Student: The target is a GYD domain-containing protein: MHKYVVLGKTSKEFSSSMVSKPQNRKEIVAPFVESLGGNLLEMLYLNHPEISAVAILEGPNDEAVASMTGIIKASGMFDDLNWYRAFDSGELKQIYEVASTKMTEYVSARSFVEND

The starting binder is this nanobody, numbered sequentially along its chain: EVQLVESGGGVVQPGRSLRLSCAASGFPIGLFGMHWVRQAPGKGLEWIGNIAFRGKTYYNPSLKSLVTISRDDSTNTLYLQMNSLRAEDTAIYYCARDYFAFTENPDPDLDFASWGKGTLVTVSS

Predicted starting complex, target first:
């Protein structure tokens, strides 16, 4: 399972619907996310002109998350909705351990060829 | 823009069946709970039932044996099948859409985001 961050701009219809009939969107959306193999971890709303919704979720692969967000966007509740593969701090450390190893190999190989 | 247009109403004899249609535009019908509601002359609104996200149907218990709700996602159309029609089924029939996508449990409180104009069904000899 991979982590993802989804950033969205809620539409005028979202705001109008929420004023008219308030609901907990996380509770309603979570079963849909689960049906596509994901797990909805957080759903947050911001007072920001372009990013008014933030979701944190787990998904099996990029294709599943792309499909999930495409369907959600088709509902008309978002003017913009984008997903991003994310890495936690432990995962980021592991990524840079690989990079560090490869940098060392590159430097060593270059020194051997050029100067011994 | 969200639009709902009912059709298929008219005059029908008691005991007959009738199928009403609701053509939806501006949203994908399969993502929303969709409802049928009727209003008999001089009466209040009466919830008939709905078809939820993923296709589960719920009905007003008093009408359950007489009606079937279905939809066709490819034509973006909601249907109401009514059987064994009686004079008391004379009413204006409306379709309506939930406020939000993905809702699986109906709220029959008659508080919906969008309503059609209605189609009149008259059951008379």
């Amino acid at each position: 399972m991979h982590k993802y961050v989804v950033l969205g701009k809620t539409s005028k219809e979202f705001s109008s619907s929420m004023v008219s009939k308030p609901q907990n969107r996380k509770e309603i959306v979570a079963p849909f996310v689960e049906s596509l193999g994901g797990n909805l971890l957080e759903m947050l709303y911001l007072n920001h002109p372009e990013i008014s919704a933030v979701a944190i979720l787990e998904g099996p692969n990029d294709e599943a998350v792309a499909s999930m967000t495409g369907i959600i966007k088709a509902s008309g509740m978002f003017d913009d909705l984008n997903w991003y593969r994310a890495f936690d701090s432990g995962e980021l450390k592991q990524i840079y351990e690989v990079a560090s190893t490869k940098m060392t190999e590159y430097v060593s190989a270059r020194s051997f060829v050029e100067n011994d | 823009e969200v639009q709902l247009v009912e059709s298929g109403g008219g005059v029908v004899q008691p005991g007959r069946s009738l199928r009403l249609s609701c053509a939806a535009s501006g949203f994908p019908i399969g993502l929303f709970g969709m409802h049928w509601v009727r209003q008999a002359p001089g009466k209040g609104l009466e919830w008939i039932g709905n078809i939820a996200f993923r296709g589960k149907t719920y009905y007003n218990p008093s009408l359950k044996s007489l009606v079937t709700i279905s939809r066709d996602d490819s034509t973006n159309t909601l249907y109401l099948q009514m059987n064994s029609l009686r004079a008391e089924d004379t009413a204006i029939y409306y379709c309506a859409r939930d406020y939000f996508a993905f809702t699986e449990n109906p709220d029959p409180d008659l508080d919906f985001a969008s309503w059609g104009k209605g189609t009149l069904v008259t059951v008379s000899s």

Tutor: All structures and outcomes here come from computation, not from experiment.

Student: Binder F100, in CDR3, rests against target F14, S17, M18, Q23, R25 and M77. What's F100S likely to do to binding?

Tutor: Likely diminish it greatly, so the starting design remains the current lead. The mutant has no reliable modelled position on the target. Serine is probably too small and polar for the partly hydrophobic pocket that the ring fills.

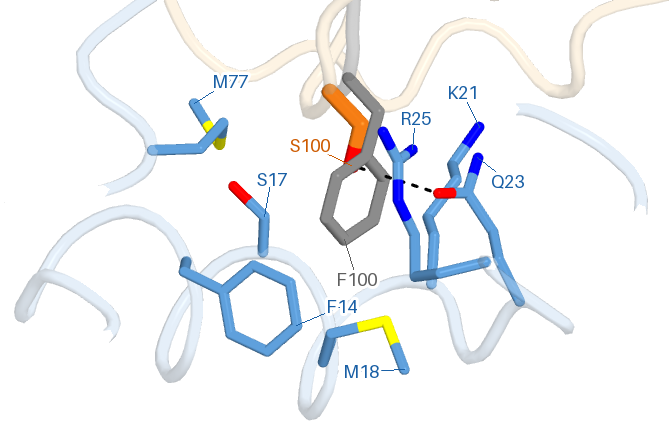
F100S, with the old side chain gray, the new one orange, and target F14, S17, M18, K21, Q23, R25 and M77 blue. Only one of the repeated predictions is pictured each time, with dashes for its possible hydrogen bonds; the discussion ignores those that don't recur across predictions.

Student: In CDR2, binder F53 touches target F32, while binder R54 hydrogen-bonds to the target's S35 and P31 backbone. Could F53I with R54E give a tighter hold?

Tutor: No, a far looser predicted hold, with no dependable pose. Losing an aromatic contact and reversing a charge could each hurt, but this pair doesn't separate them.

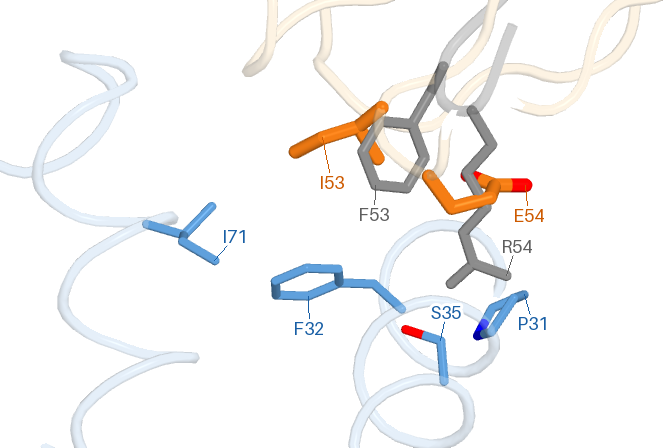
F53I and R54E beside target P31, F32, S35 and I71.

Student: Binder R54 has those hydrogen bonds, and binder D107, in CDR3, forms a salt bridge with target K21. Give me a call on R54G with D107N: keep, cut, or indifferent?

Tutor: Cut; predicted binding worsens. Neither new residue keeps a stable contact. Glycine has no side chain to reach across, and asparagine lacks the charge that attracts lysine, so either may contribute.

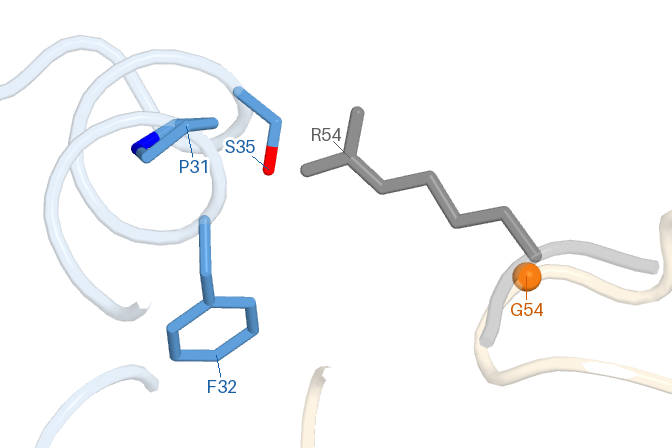
R54G beside target P31, F32 and S35.

Student: Binder P28, in CDR1, sits against target A74, and binder D109, in CDR3, also pairs with target K21. Does P28Q with D109Q make a weaker binder?

Tutor: Yes, weaker in the prediction. Binder Q28 only grazes target A74, and the salt bridge at binder position 109 disappears. Binder L31 also loses target I71, while binder F102 gains target S75. The lost charge or a less rigid CDR1 may be responsible.

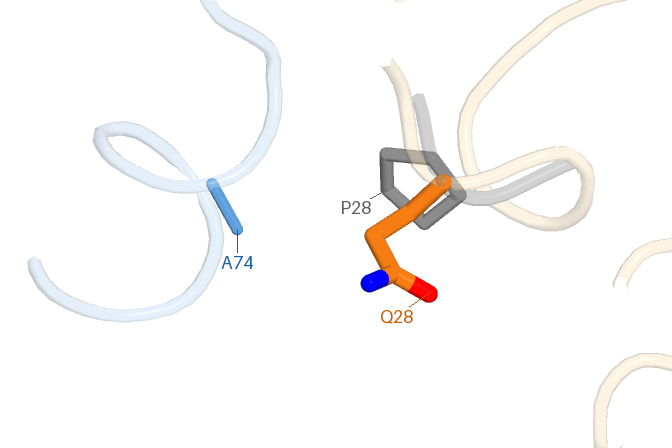
P28Q beside target A74.

Student: Back to binder R54, which bonds to target P31 and S35. What's R54F alone likely to do?

Tutor: Likely diminish binding sharply; no convincing complex emerges. Phenylalanine is bulky but its side chain cannot donate hydrogen bonds, which suggests that this part of the target helix needs arginine's polar tip.

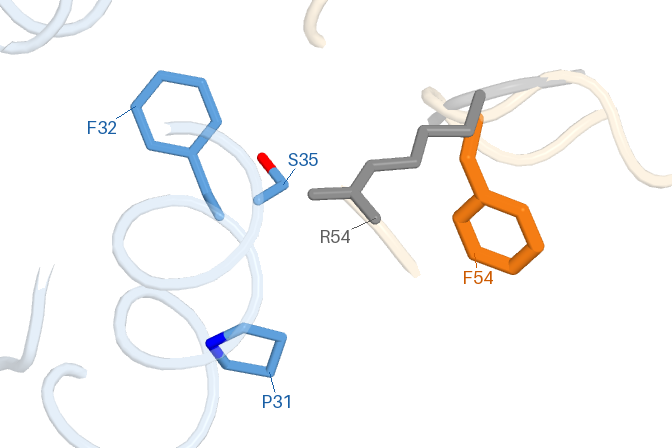
R54F laid onto the current lead's pose, near target P31, F32 and S35.

Student: Binder F102, in CDR3, nestles against target F32, I71 and I72. Could F102W tighten the hold?

Tutor: No, the computed hold is much looser, and the mutant cannot be placed with confidence. Tryptophan is aromatic too, but its larger double ring may not fit among these helical side chains.

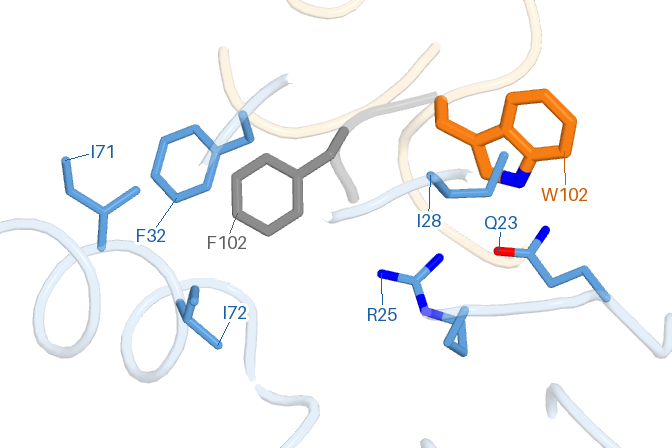
F102W laid onto the current lead's pose, near target Q23, R25, I28, F32, I71 and I72.

Student: The binder's own F32, in CDR1, touches target S75 and M77. Binder Y99, in CDR3, lies along target S17, S20 and K21, with a backbone hydrogen bond to S17. Keep, cut, or indifferent on F32E with Y99N?

Tutor: Cut; expected binding falls steeply, leaving no trustworthy pose. Two broad rings give way to smaller polar groups, and a charge beside target M77 may be costly, though neither mutation can be singled out.

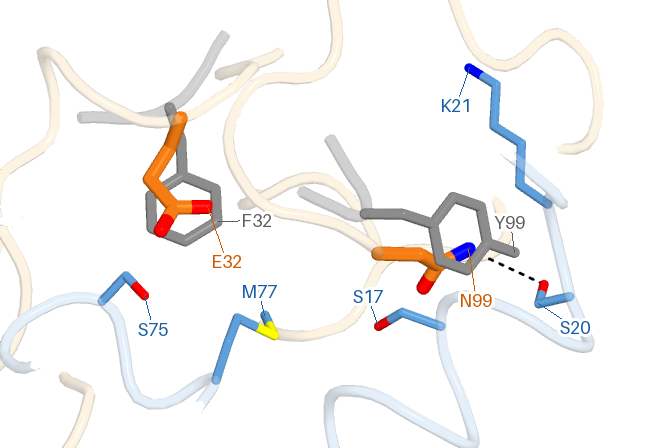
F32E and Y99N beside target S17, S20, K21, S75 and M77.

Student: Binder F102 sits against target F32, I71 and I72. Might F102M make this a weaker binder?

Tutor: Yes, it is predicted to be weaker. Binder M102 still touches target F32 and I72 but loses I71. Methionine is hydrophobic, yet its slim, flexible chain probably fills this space less fully than phenylalanine's ring.

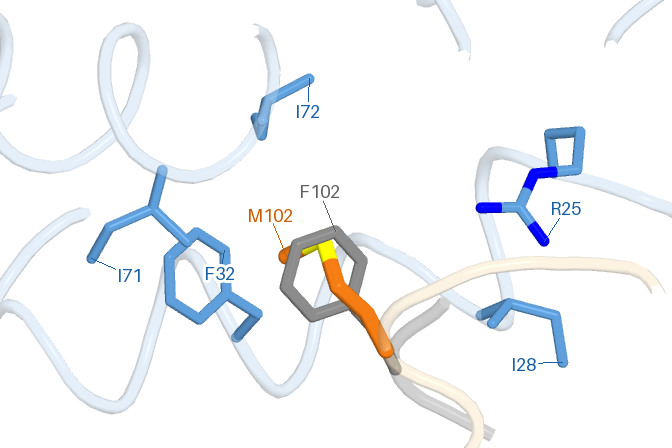
F102M beside target R25, I28, F32, I71 and I72.

Student: Binder F100 fills the pocket around target F14, M18 and M77, and the backbone of binder D111, in CDR3, hydrogen-bonds to target K21. What's F100Q with D111Y likely to do to binding?

Tutor: Likely diminish it greatly, with no settled binding position. As with serine, a polar replacement for the ring may be the trouble, although D111Y could contribute.

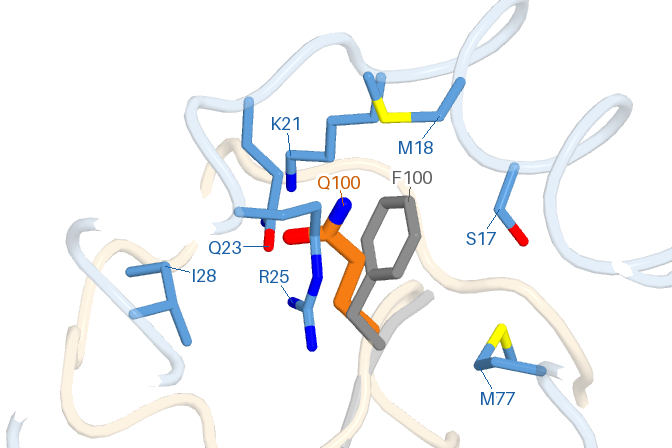
F100Q laid onto the current lead's pose, near target S17, M18, K21, Q23, R25, I28 and M77.

Student: Binder T103, in CDR3, just brushes target Q23 and I28, while binder D109 pairs with target K21. Could T103A with D109W give a firmer grip?

Tutor: No, a much looser predicted grip, and the arrangement becomes uncertain. Trading a salt bridge for a bulky ring is a plausible cause, but losing threonine's hydroxyl may matter too.

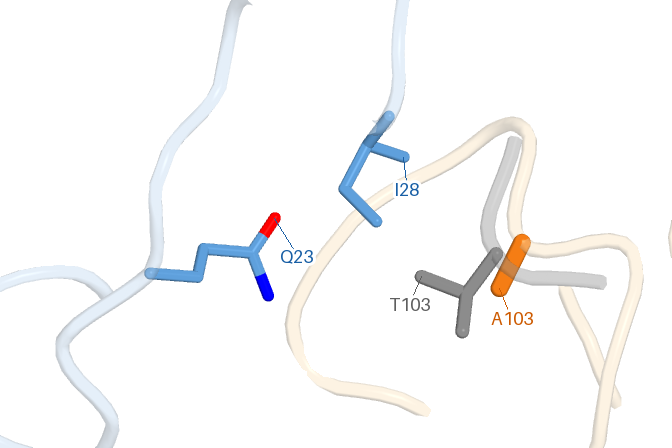
T103A beside target Q23 and I28.

Student: In CDR1, binder P28 meets target A74, and binder L31 meets target I71, A74 and S75. What's your call on P28I with L31A?

Tutor: Cut; modelled binding worsens sharply, without a credible pose. Alanine probably covers too little of the target helix, and removing proline may change the loop's shape.

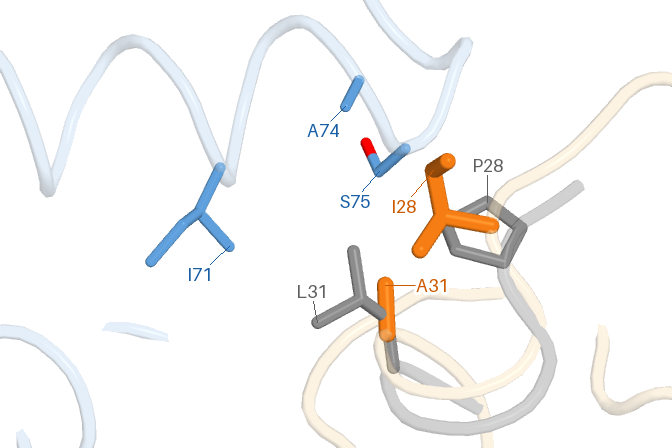
P28I and L31A beside target I71, A74 and S75.

Student: Binder F32 leans on target S75 and M77, and binder R54 bonds to target P31 and S35. Would F32W with R54K make a weaker binder?

Tutor: Yes, weaker by prediction. Binder W32 keeps both contacts and adds a hydrogen bond to the backbone of target S75, a residue that binder F102 now also touches. But binder K54 scarcely reaches target S35. Losing arginine's longer, forked hydrogen-bond donor may outweigh the gains.

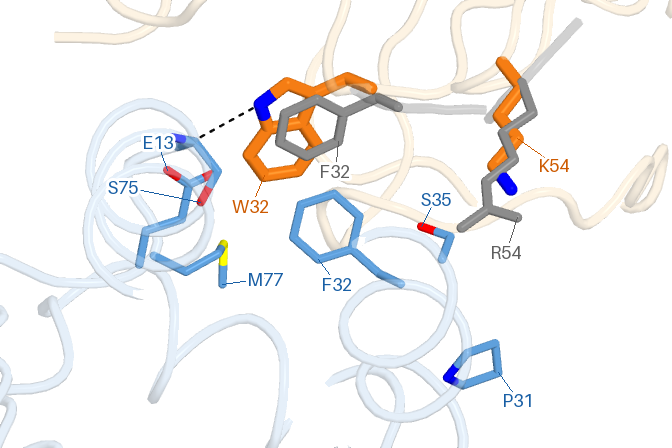
F32W and R54K beside target E13, P31, F32, S35, S75 and M77.

Student: Binder P28 touches target A74, and binder A101, in CDR3, hydrogen-bonds through its backbone to target R25. What's P28N with A101N likely to do?

Tutor: Likely diminish binding greatly, with no reliable complex to inspect. Asparagine could still make that backbone bond, so the old contacts don't fully explain it. Crowding or altered loop shapes are possibilities.

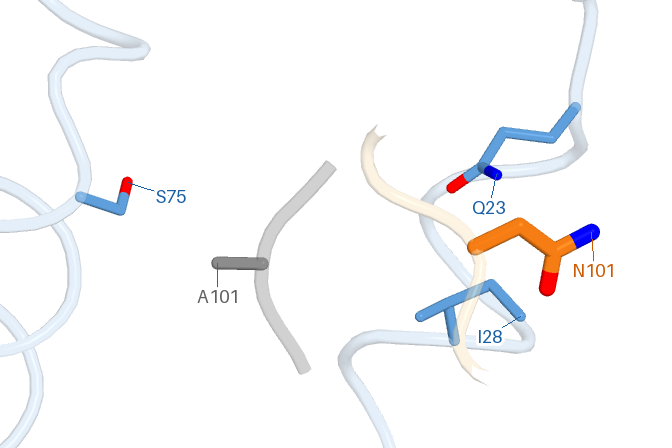
A101N laid onto the current lead's pose, near target Q23, I28 and S75.

Student: Binder A113, in CDR3, has no lasting contact with the target. Could A113G tighten the hold?

Tutor: No, the predicted hold stays similar. Glycine makes no stable contact either, so the methyl group seems dispensable. The starting design is still the current lead.

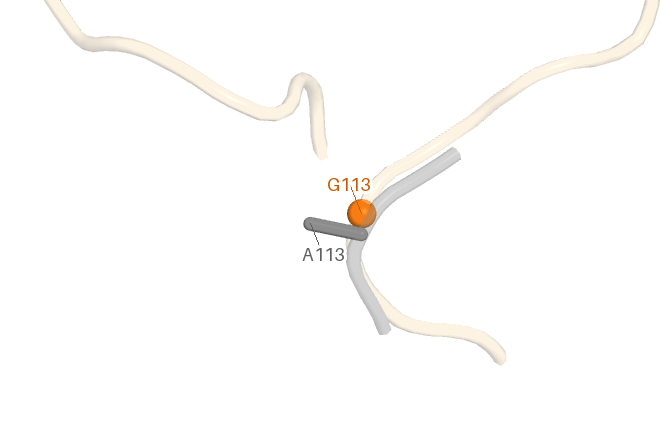
A113G, with no target residue close enough to be drawn.

Student: Binder F32 lies against target S75 and M77. Keep, cut, or indifferent on F32I alone?

Tutor: Cut; expected binding is far worse, and no clear pose emerges. Being hydrophobic seems insufficient here: a shorter, branched side chain probably cannot replace the ring's reach and flat face.

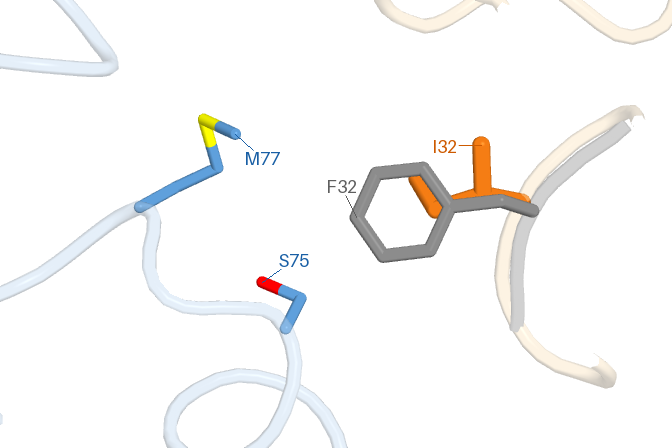
F32I laid onto the current lead's pose, near target S75 and M77.

Student: Binder I29, in CDR1, makes no consistent target contact, and binder T103 only skims target Q23 and I28. I wonder whether I29L with T103D makes this a weaker binder.

Tutor: Not weaker; predicted to be far stronger, in fact, and this mutant becomes the current lead. Binder D103 hydrogen-bonds to target Q23 and rests against target I28, while binder L29 still makes no stable contact. Binder F102 gains target S75, and binder D111 settles against target K21, though binder D107 loses its salt bridge. Aspartate is a good acceptor for glutamine's amide and may drive the gain, but an indirect effect of I29L can't be excluded.

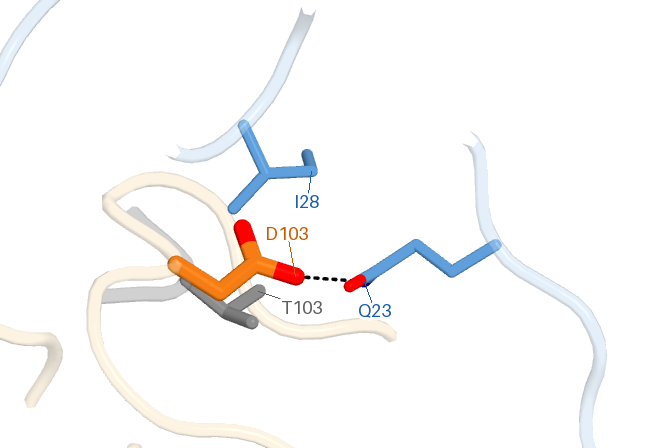
T103D beside target Q23 and I28.

Student: Binder A101 holds target R25 through a backbone hydrogen bond. What's A101P likely to do to binding?

Tutor: Likely enhance it, so this mutation joins the current lead. Binder P101 keeps that bond and adds contact with target S75 and M77. Binder P28 gains target S75, while binder L31 loses target A74. Proline's compact ring probably fills spare room and may stiffen CDR3 in its bound shape.

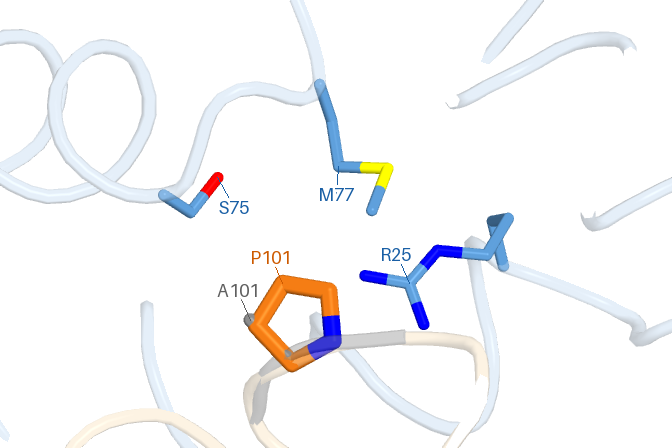
A101P beside target R25, S75 and M77.

Student: Binder R54 now bonds only to target S35, and binder P101 engages target R25, S75 and M77. Could R54F with P101A give a tighter hold?

Tutor: No, a far looser computed hold, with no dependable pose, so the current lead stands. That fits the single mutants, whose predictions favor arginine over phenylalanine and proline over alanine at these positions.

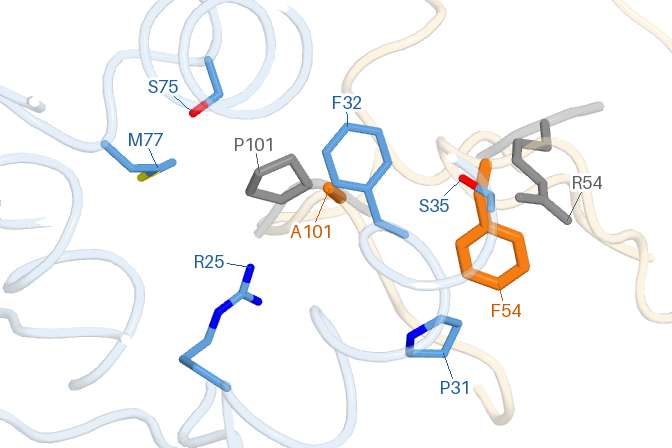
R54F and P101A beside target R25, P31, F32, S35, S75 and M77.

Student: Which design comes out best overall?

Tutor: The one carrying I29L, A101P and T103D, predicted to bind far better than the start and with a confidently modelled interface: EVQLVESGGGVVQPGRSLRLSCAASGFPLGLFGMHWVRQAPGKGLEWIGNIAFRGKTYYNPSLKSLVTISRDDSTNTLYLQMNSLRAEDTAIYYCARDYFPFDENPDPDLDFASWGKGTLVTVSS

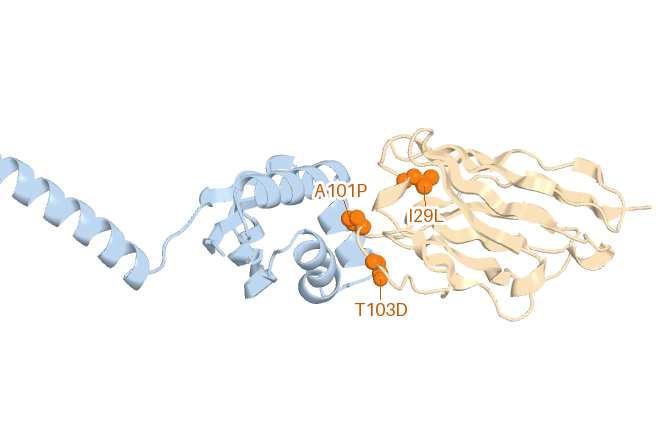
The final complex, with the target pale blue, the binder pale orange and the side chains that differ from the start as orange spheres.

Student: So what does this target want from a binder?

Tutor: The predictions favor well-fitted aromatic rings: binder F100 in the pocket by target F14, M18 and M77, binder F102 against target F32, I71 and I72, and binder F32 against target S75 and M77. They also favor proline at binder position 101, and aspartate at 103 alongside leucine at 29. Binder D103 still touches target I28 in the final model, though its hydrogen bond to target Q23 no longer appears.

Around that core, they favor binder R54 as a long hydrogen-bond donor to target S35. The best design also retains salt bridges from binder R97 to target E13 and from binder D109 to target K21, plus close contacts from binder P28, L31, F53 and Y99, though none of these is tested alone.

The predictions argue against making binder F100 small or polar, swapping binder F102 for a larger ring or a flexible chain, taking the ring from binder F32, or giving up binder R54.